# Design review: a minibinder against a dehalogenase GST C-terminal domain

## The starting interface

The starting design was a 69-residue, three-helix minibinder set against the GST C-terminal domain of tetrachloro-p-hydroquinone reductive dehalogenase from Sphingobium chlorophenolicum.

Target sequence: YAEKYPELRSIYQAAHDRIVEHGNCAYDADTVAQAEVDLQKRLDELDAHLADKPFIAGSNYSIADIMWTVLLARIEMLNMTAWISERPNLLAYYQRMKARRSFETARVMPNWKGGI

Starting binder sequence: PKISKKRFREIMEEIVEILDIDRDVEENSEEAREAVLEALFIDLNQISQYIPLDDFLEWGEEFLRDYSN

Modelled complex:
Amino acid sequence: YAEKYPELRSIYQAAHDRIVEHGNCAYDADTVAQAEVDLQKRLDELDAHLADKPFIAGSNYSIADIMWTVLLARIEMLNMTAWISERPNLLAYYQRMKARRSFETARVMPNWKGGI
Amino acid sequence: PKISKKRFREIMEEIVEILDIDRDVEENSEEAREAVLEALFIDLNQISQYIPLDDFLEWGEEFLRDYSN
């Protein structure tokens, strides 16, 4: 993909390197009981929102879909898949996002086999 | 070490700039756009591991509201 846009390749690579450099420390996201309630409430709102939209921001794929797809992948990797599968529109959305070529080739969930 | 809220916003702004540059390229194809998205997914996914899940949700939604305005 960088080869298709050689004049922009250095810009993409520099931005990529800065993003990777800043994310070099691990910090486990632990949920407190109240944070779990708040997250489930937001997932309910998202599920209702996705009933008639293909993407979070409406008809076009955007940064919102990148952010939410990463979040949903985190939820699945934490063995909280029921939080997605209980919400039919959200489940269908997440499955569509996982089917995108960019998601699969990015290996957002490498070696995860127990997912939905 | 943990990523701060300010640092998270700076990273998301850089991602948006990359998306804007990609959109301005007249030779954009669906394949080329997907390749750019692939790189951004890799980076955001790695960074998200340094942010507590509830902070990632809160900061992300706040950013998306500001980005839309």

Every structure and binding outcome here came from a prediction model, not from measurement.

All three binder helices met a hydrophobic patch running from target Ile63 to Leu71. Binder Met12, Ile15 and Leu19 in helix 1 gathered around target Ile63. In helix 2, binder Phe41 and Leu44 covered target Ile66 and Val70, while in helix 3, binder Leu53, Phe56 and Leu57 lay against target Leu71. Salt bridges at the rim included binder Glu34 with target Arg100 and binder Glu61 with target Arg42.

Each mutant of the binder was built on and compared with the baseline, the best design up to that point.

## The hydrophobic patch and its rim

The first mutant was F41Y+I47V+S48I+L57H. Binder Phe41 had rested on target Tyr61, Ile66, Thr69, Val70 and Ser102, and binder Leu57 on target Leu39, Arg42, Trp68 and Leu71. Binder Ile47 had grazed target Ile19, and the backbone of binder Ser48 had hydrogen-bonded to target Arg74. Predicted binding deteriorated sharply, and the baseline stood. No reliable pose emerged, though adding polar groups at two largely hydrophobic sites may have been costly.

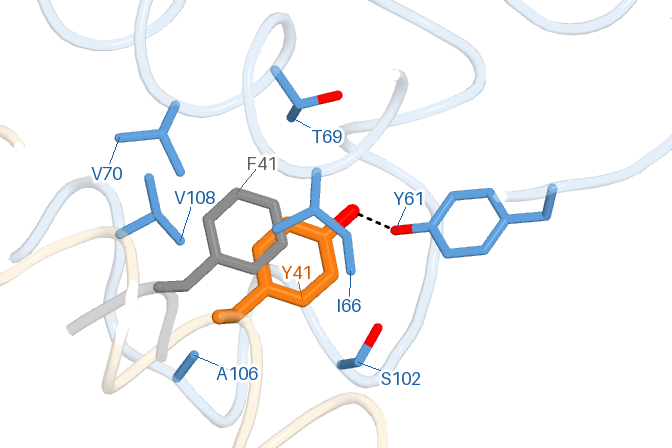
F41Y is shown near target Tyr61, Ile66 and Val70, with the old side chain gray, the new one orange and target residues blue. The close-ups each come from a single predicted structure, whose polar contacts are dashed; some don't hold up in repeat predictions, and the text doesn't count them.

In F41L+D43E+L44R+L64P, the Phe41 change came with others in helices 2 and 3. Binder Asp43 had hydrogen-bonded to target His16, binder Leu44 had covered target Ile66 and Val70, and binder Leu64 had met target Ile63, Ala64 and Met67. Predicted affinity went far down, and the mutant was set aside. It could not be placed with confidence; a charge on the hydrophobic patch and a proline within a helix were both plausible liabilities.

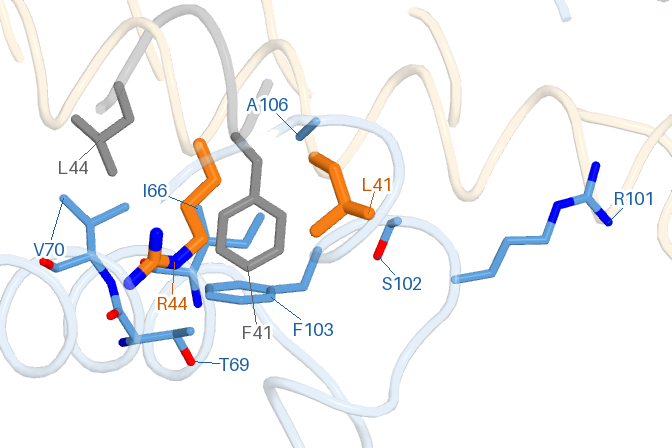
F41L+L44R is laid onto the baseline pose beside target Ile66, Val70 and Phe103.

E34Q+S48W+Q49L+E61D altered the binder glutamates paired with target Arg100 and Arg42. It also replaced binder Ser48, beside target Arg74, and binder Gln49, which had brushed target Tyr27 and Asp28. Given these changes, the mutant was expected to fall far short of the baseline and was not kept. With no dependable pose, weakened salt bridges or crowding by tryptophan remained guesses.

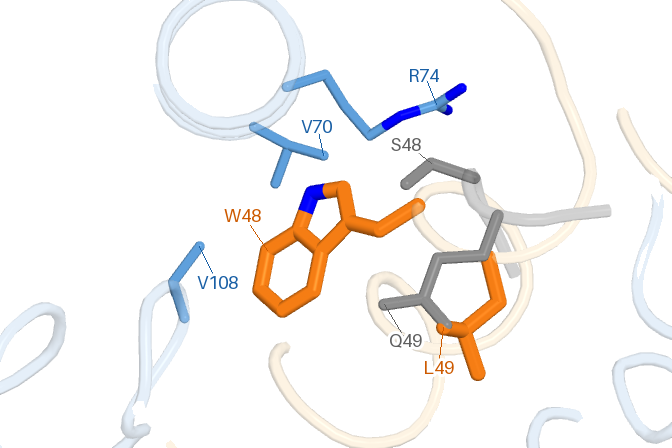
S48W+Q49L is overlaid on the baseline pose near target Val70, Arg74 and Val108.

P1L+L53Q+E61W followed. Binder Pro1 had touched target Cys25, binder Leu53 had leaned on target Leu71 and Arg74, and binder Glu61 had lain against target Trp68 while pairing with Arg42. The mutant was dropped, with far worse predicted binding. Its placement was uncertain, but giving up both a hydrophobic side chain and a charge partner in helix 3 could have contributed.

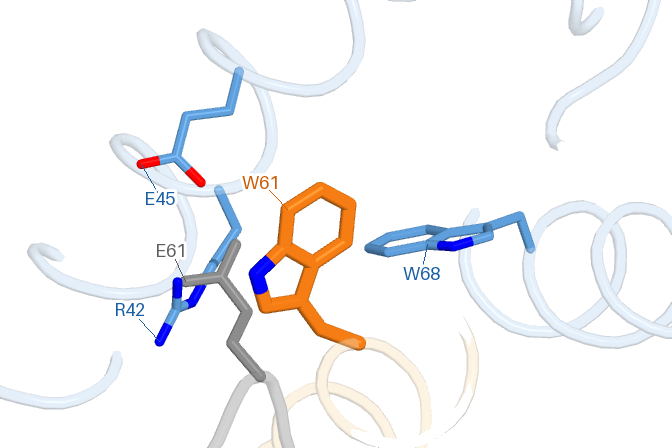
E61W is shown with target Arg42, Glu45 and Trp68.

I42V+P52I shortened binder Ile42, which had sat on target Ala106, and replaced binder Pro52, a loop residue with no lasting target contact. Modelled binding deteriorated greatly, leaving the baseline unchanged. There was no trustworthy pose to explain this, although the proline may have helped shape the turn into helix 3.

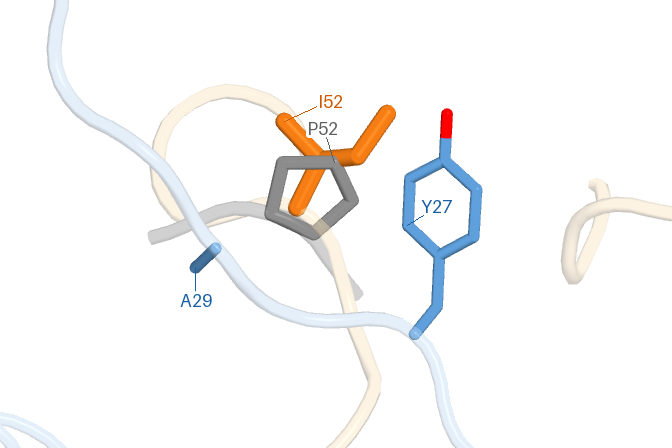
P52I is laid onto the baseline pose near target Tyr27 and Ala29.

I18W+I21L+F41W+N45Q enlarged the central binder Phe41 and its neighbor Asn45, which had touched target Val108. In helix 1, binder Ile18 had met target Ala15, and binder Ile21 had only skimmed target Ile11. Computed affinity was steeply down, so the starting design remained the baseline. The pose was unresolved, and the added bulk may have been too much for the interface.

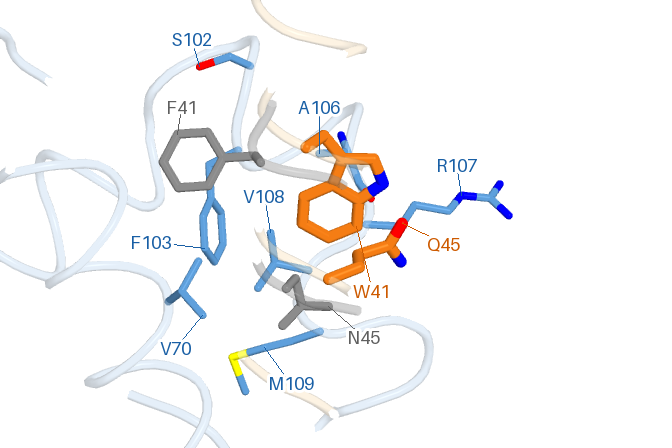
F41W+N45Q is overlaid on the baseline pose by target Val70, Phe103 and Val108.

## Around target Met67, Val70 and Ala106

I15F+F56Y changed binder Ile15, which had rested on target Ile63, and binder Phe56, which had covered target Met67, Val70 and Leu71. With this pair, the mutant was expected to surpass the baseline by a wide margin, and both changes were carried forward.

Binder Tyr56 kept the ring's contacts and added a hydrogen bond to the backbone of target Met67, whereas binder Phe15 hardly reached target Ile63. The pose shifted, and binder Arg33 gained a hydrogen bond to the backbone of target Tyr61. Tyrosine plausibly helped by adding a polar anchor without sacrificing packing, but neither change was tested alone.

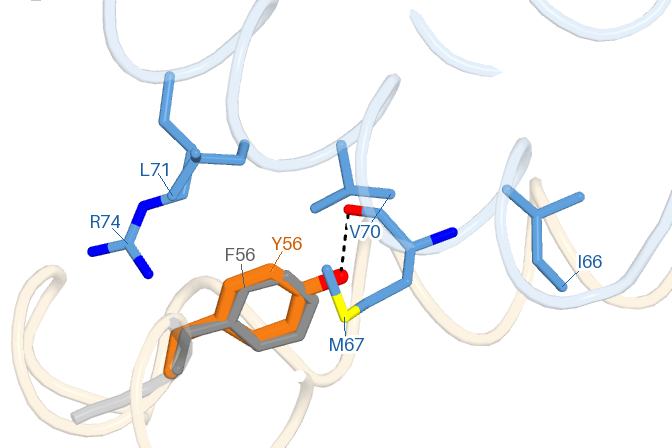
F56Y is shown among target Met67, Val70 and Leu71, with the old binder laid onto the new pose.

Next came F41I+N45A+D54F+D55E. In the new baseline, binder Phe41 had contacted target Ile66, Thr69, Val70, Ser102, Phe103 and Ala106, and binder Asn45 had touched target Ala106. Binder Asp54 and Asp55 in helix 3 had no stable partners. This mutant was a keeper, predicted to bind better, and became the baseline.

The pose moved again. Binder Ile41 held target Ile66, Ser102, Phe103 and Ala106, while binder Ala45 met target Val70 and Val108. Binder Phe54 reached target Glu36 and Leu39, binder Glu55 stayed free, and binder Glu34 lost its salt bridge to target Arg100. Smaller side chains may have let helix 2 settle more snugly, though the new aromatic contact could also have mattered.

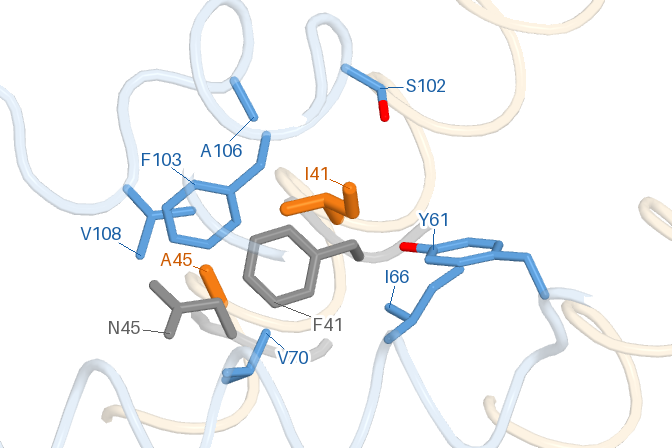
F41I+N45A is shown against target Ile66, Val70, Phe103 and Val108.

E38D+I42A+Y67F shortened binder Glu38, which had hydrogen-bonded to target Thr105 and lain along Ser102 and Ala106. Binder Ile42 had also touched target Ala106, and binder Tyr67 had met target Ile63. Predicted binding deteriorated, and the changes were discarded. Binder Asp38 lost the hydrogen bond and Phe67 had no consistent contact, although Ala42 still touched target Ala106. Aspartate was probably too short to do the glutamate's job, one of several possible costs.

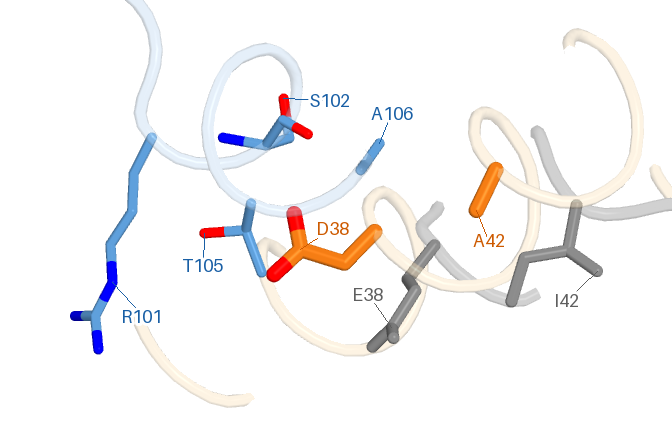
E38D+I42A is shown beside target Ser102, Thr105 and Ala106.

A45K+Q49M+L64Y replaced binder Ala45, which had sat on target Val70 and Val108, the unengaged binder Gln49, and binder Leu64, then touching target Ala64. Predicted affinity fell a long way, and the baseline held. Binder Lys45 kept the same partners, Met49 grazed target Ile19, and binder Tyr64 met target Ile63 and Ala64. These contacts did not explain the loss, though holding a charge against two valines may have been unfavorable.

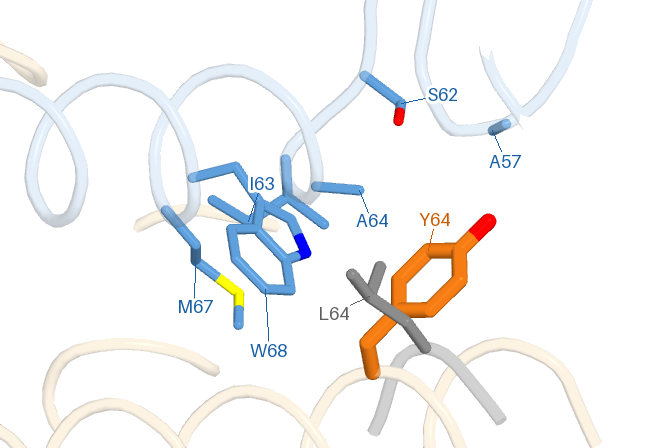
L64Y is shown with target Ile63, Ala64 and Met67.

## The edges at target Ser102 and Arg74

E34S+L37F involved binder Glu34, which had hydrogen-bonded to the side chain and backbone of target Ser102, and binder Leu37, which had rested on target Tyr61. Given this pair, the mutant was expected to bind far more weakly than the baseline and was not adopted. The pose shifted, with binder Ser34 scarcely reaching target Ser102 and binder Phe37 still on target Tyr61. Losing the hydrogen bonds with nothing to replace them may have loosened this edge.

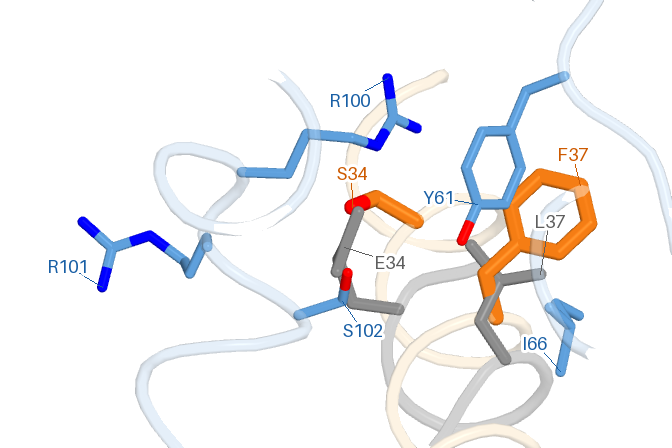
E34S+L37F is shown near target Tyr61, Arg100 and Ser102.

I21A+E34S+D43R again replaced the binder glutamate bonded to target Ser102, this time along with binder Ile21 and Asp43, neither then in steady contact. The mutant was kept as the baseline, with better predicted binding. Here binder Ser34 retained a hydrogen bond to the backbone of target Ser102, while binder Ala21 and Arg43 remained unengaged. Serine was evidently tolerated in this setting, but the contacts did not account for the gain.

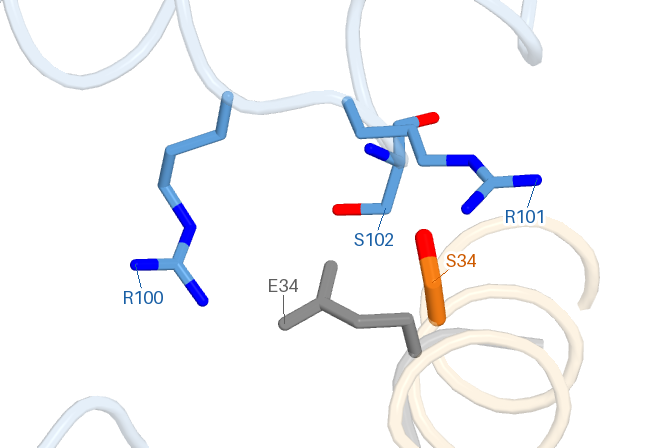
E34S is shown with target Arg100, Arg101 and Ser102.

S34T+Q49R+L53F changed that same serine, along with binder Gln49, now against target Ile11, and binder Leu53, against target Leu71 and Arg74. Modelled binding deteriorated markedly, and the baseline stayed. Binder Thr34 lost the hydrogen bond, and Arg49 found no partner. Binder Phe53 added target Leu39, Ile75 and Leu78 to its contacts, but binder Phe54 lost target Leu39 and binder Ile41 lost target Phe103. The larger ring may have gained its packing at the expense of other positions.

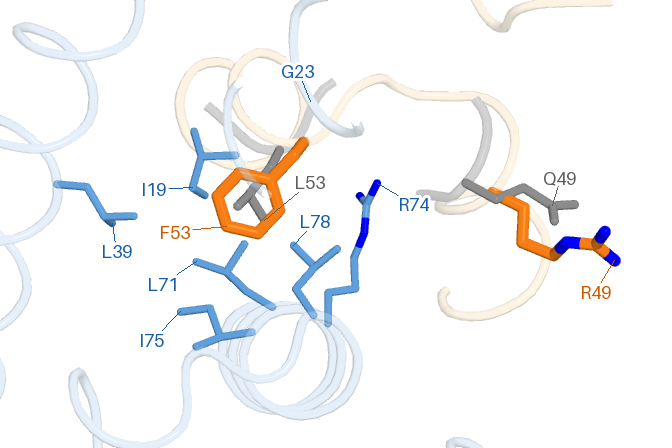
Q49R+L53F is shown with target Ile19, Leu39, Leu71 and Arg74.

## Across the face from target Ile63 to Thr105

Q49Y+E55F+Y56I+G60I included binder Tyr56, which had covered target Met67, Val70 and Leu71 and bonded to the Met67 backbone. Binder Gln49 had touched target Ile11, binder Glu55 had been free, and binder Gly60 had just reached target Met67. Computed affinity was down heavily, and the mutant was rejected. No credible pose formed; removing the tyrosine anchor while adding bulk a turn away may have unseated helix 3.

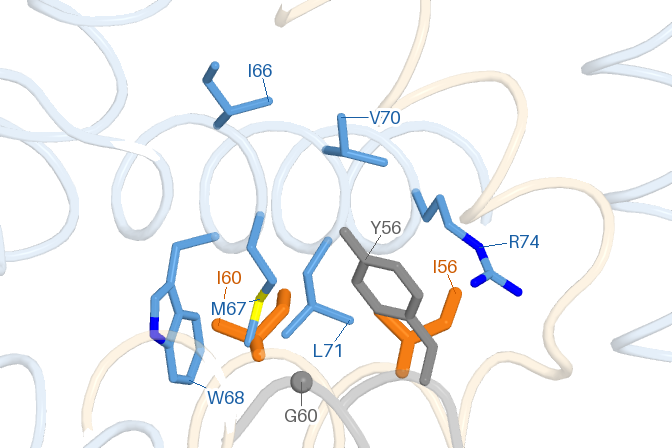
Y56I+G60I is laid onto the baseline pose by target Met67, Trp68 and Leu71.

In V16L+E38Q+L44S+E61D, binder Val16 had touched target Ile63, and binder Leu44 had covered target Ile66, Met67 and Val70. The two glutamates had engaged target Thr105 and Arg42. The mutant was expected to fall well short of the baseline and went no further. Its pose was unreliable, but serine in place of a central leucine was a likely cost, as was a shorter reach toward target Arg42.

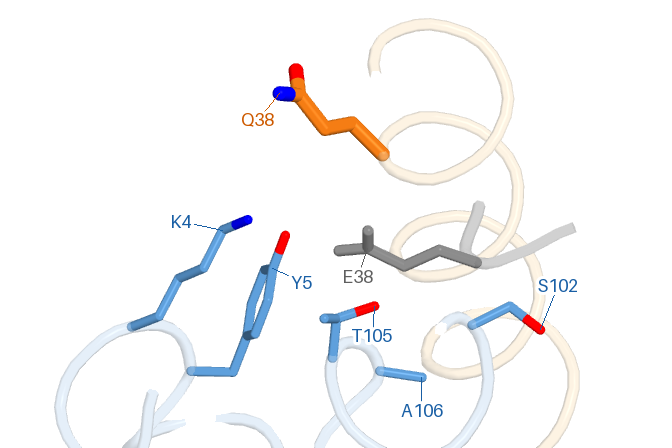
E38Q is overlaid on the baseline pose near target Ser102, Thr105 and Ala106.

F15L+N28D+L37F+I42S changed binder Phe15, Leu37 and Ile42, which had touched target Ile63, Tyr61 and Ala106 respectively, plus binder Asn28, a loop residue with no regular partner. Predicted binding improved, and this became the baseline.

Binder Phe37 and Ser42 kept their predecessors' partners. Binder Leu15 only brushed target Ile63, as binder Asp28 did target Asn60 and Tyr61. The unchanged binder Glu30 gained a salt bridge to target Arg100 and a hydrogen bond to the backbone of target Arg101. That anchoring may explain why binder Ser34 and Phe37, unfavorable together earlier, were now accommodated.

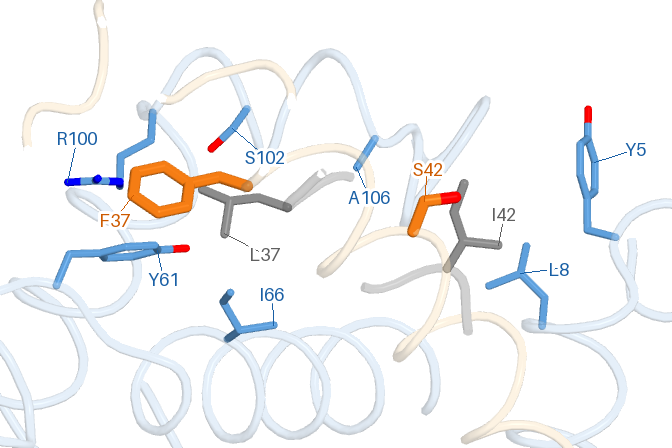
L37F+I42S is shown with target Tyr61, Arg100 and Ala106.

V16I+L64G changed binder Val16, against target Ile63, and binder Leu64, against target Ile63, Ala64 and Met67. Predicted affinity went down, and the baseline was retained. Binder Ile16 kept its contact, but Gly64 made no lasting one. Lost packing and glycine's low helix propensity were the likelier causes, although the changes were not separated.

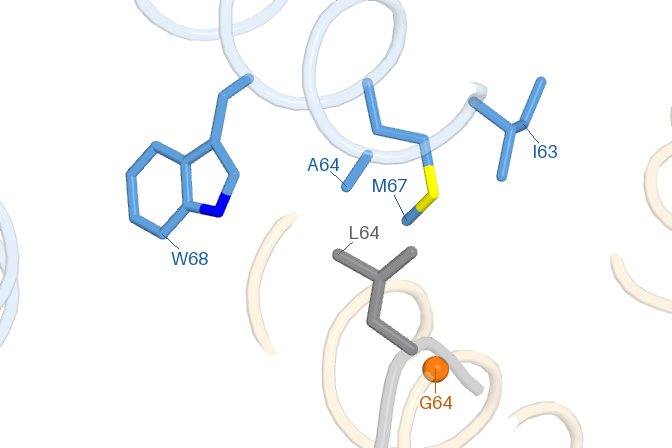
L64G is shown beside target Ile63, Ala64, Met67 and Trp68.

## The whole interface

The best design came from the F15L+N28D+L37F+I42S mutant. It had a confidently modelled interface and was predicted to bind far better than the start. In all, it carried I15L+I21A+N28D+E34S+L37F+F41I+I42S+D43R+N45A+D54F+D55E+F56Y.

Final binder sequence: PKISKKRFREIMEELVEILDADRDVEEDSEEARSAVFEALISRLAQISQYIPLFEYLEWGEEFLRDYSN

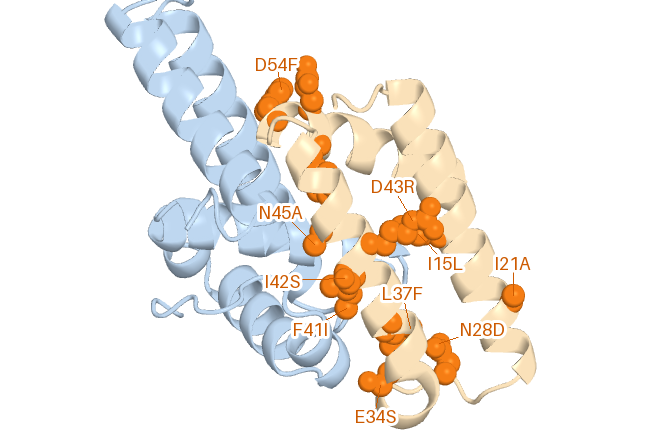
The whole final complex is shown with the target pale blue, the binder pale orange and side chains that differ from the start as orange spheres.

The predictions favored a closely fitted hydrophobic center. Binder Met12, Val16, Leu19, Leu64 and Tyr67 surrounded target Ile63. Binder Ile41, Leu44 and a small Ala45 covered target Ile66, Val70 and Val108, while binder Leu53 and Leu57 held target Leu71. At binder position 56, tyrosine supplied both ring packing and a hydrogen bond to the target backbone.

At the rim, the favored designs used long acidic side chains: binder Glu30 for target Arg100, binder Glu38 for target Thr105 and binder Glu61 for target Arg42.

Because changes always came in groups, lessons about single positions remained inferences. The predictions disfavored mutants that shortened binder Glu38 or Glu61, put polar or charged side chains at binder positions 44, 53 or 57, enlarged positions 41, 45 or 53, or placed proline, glycine or tyrosine at position 64.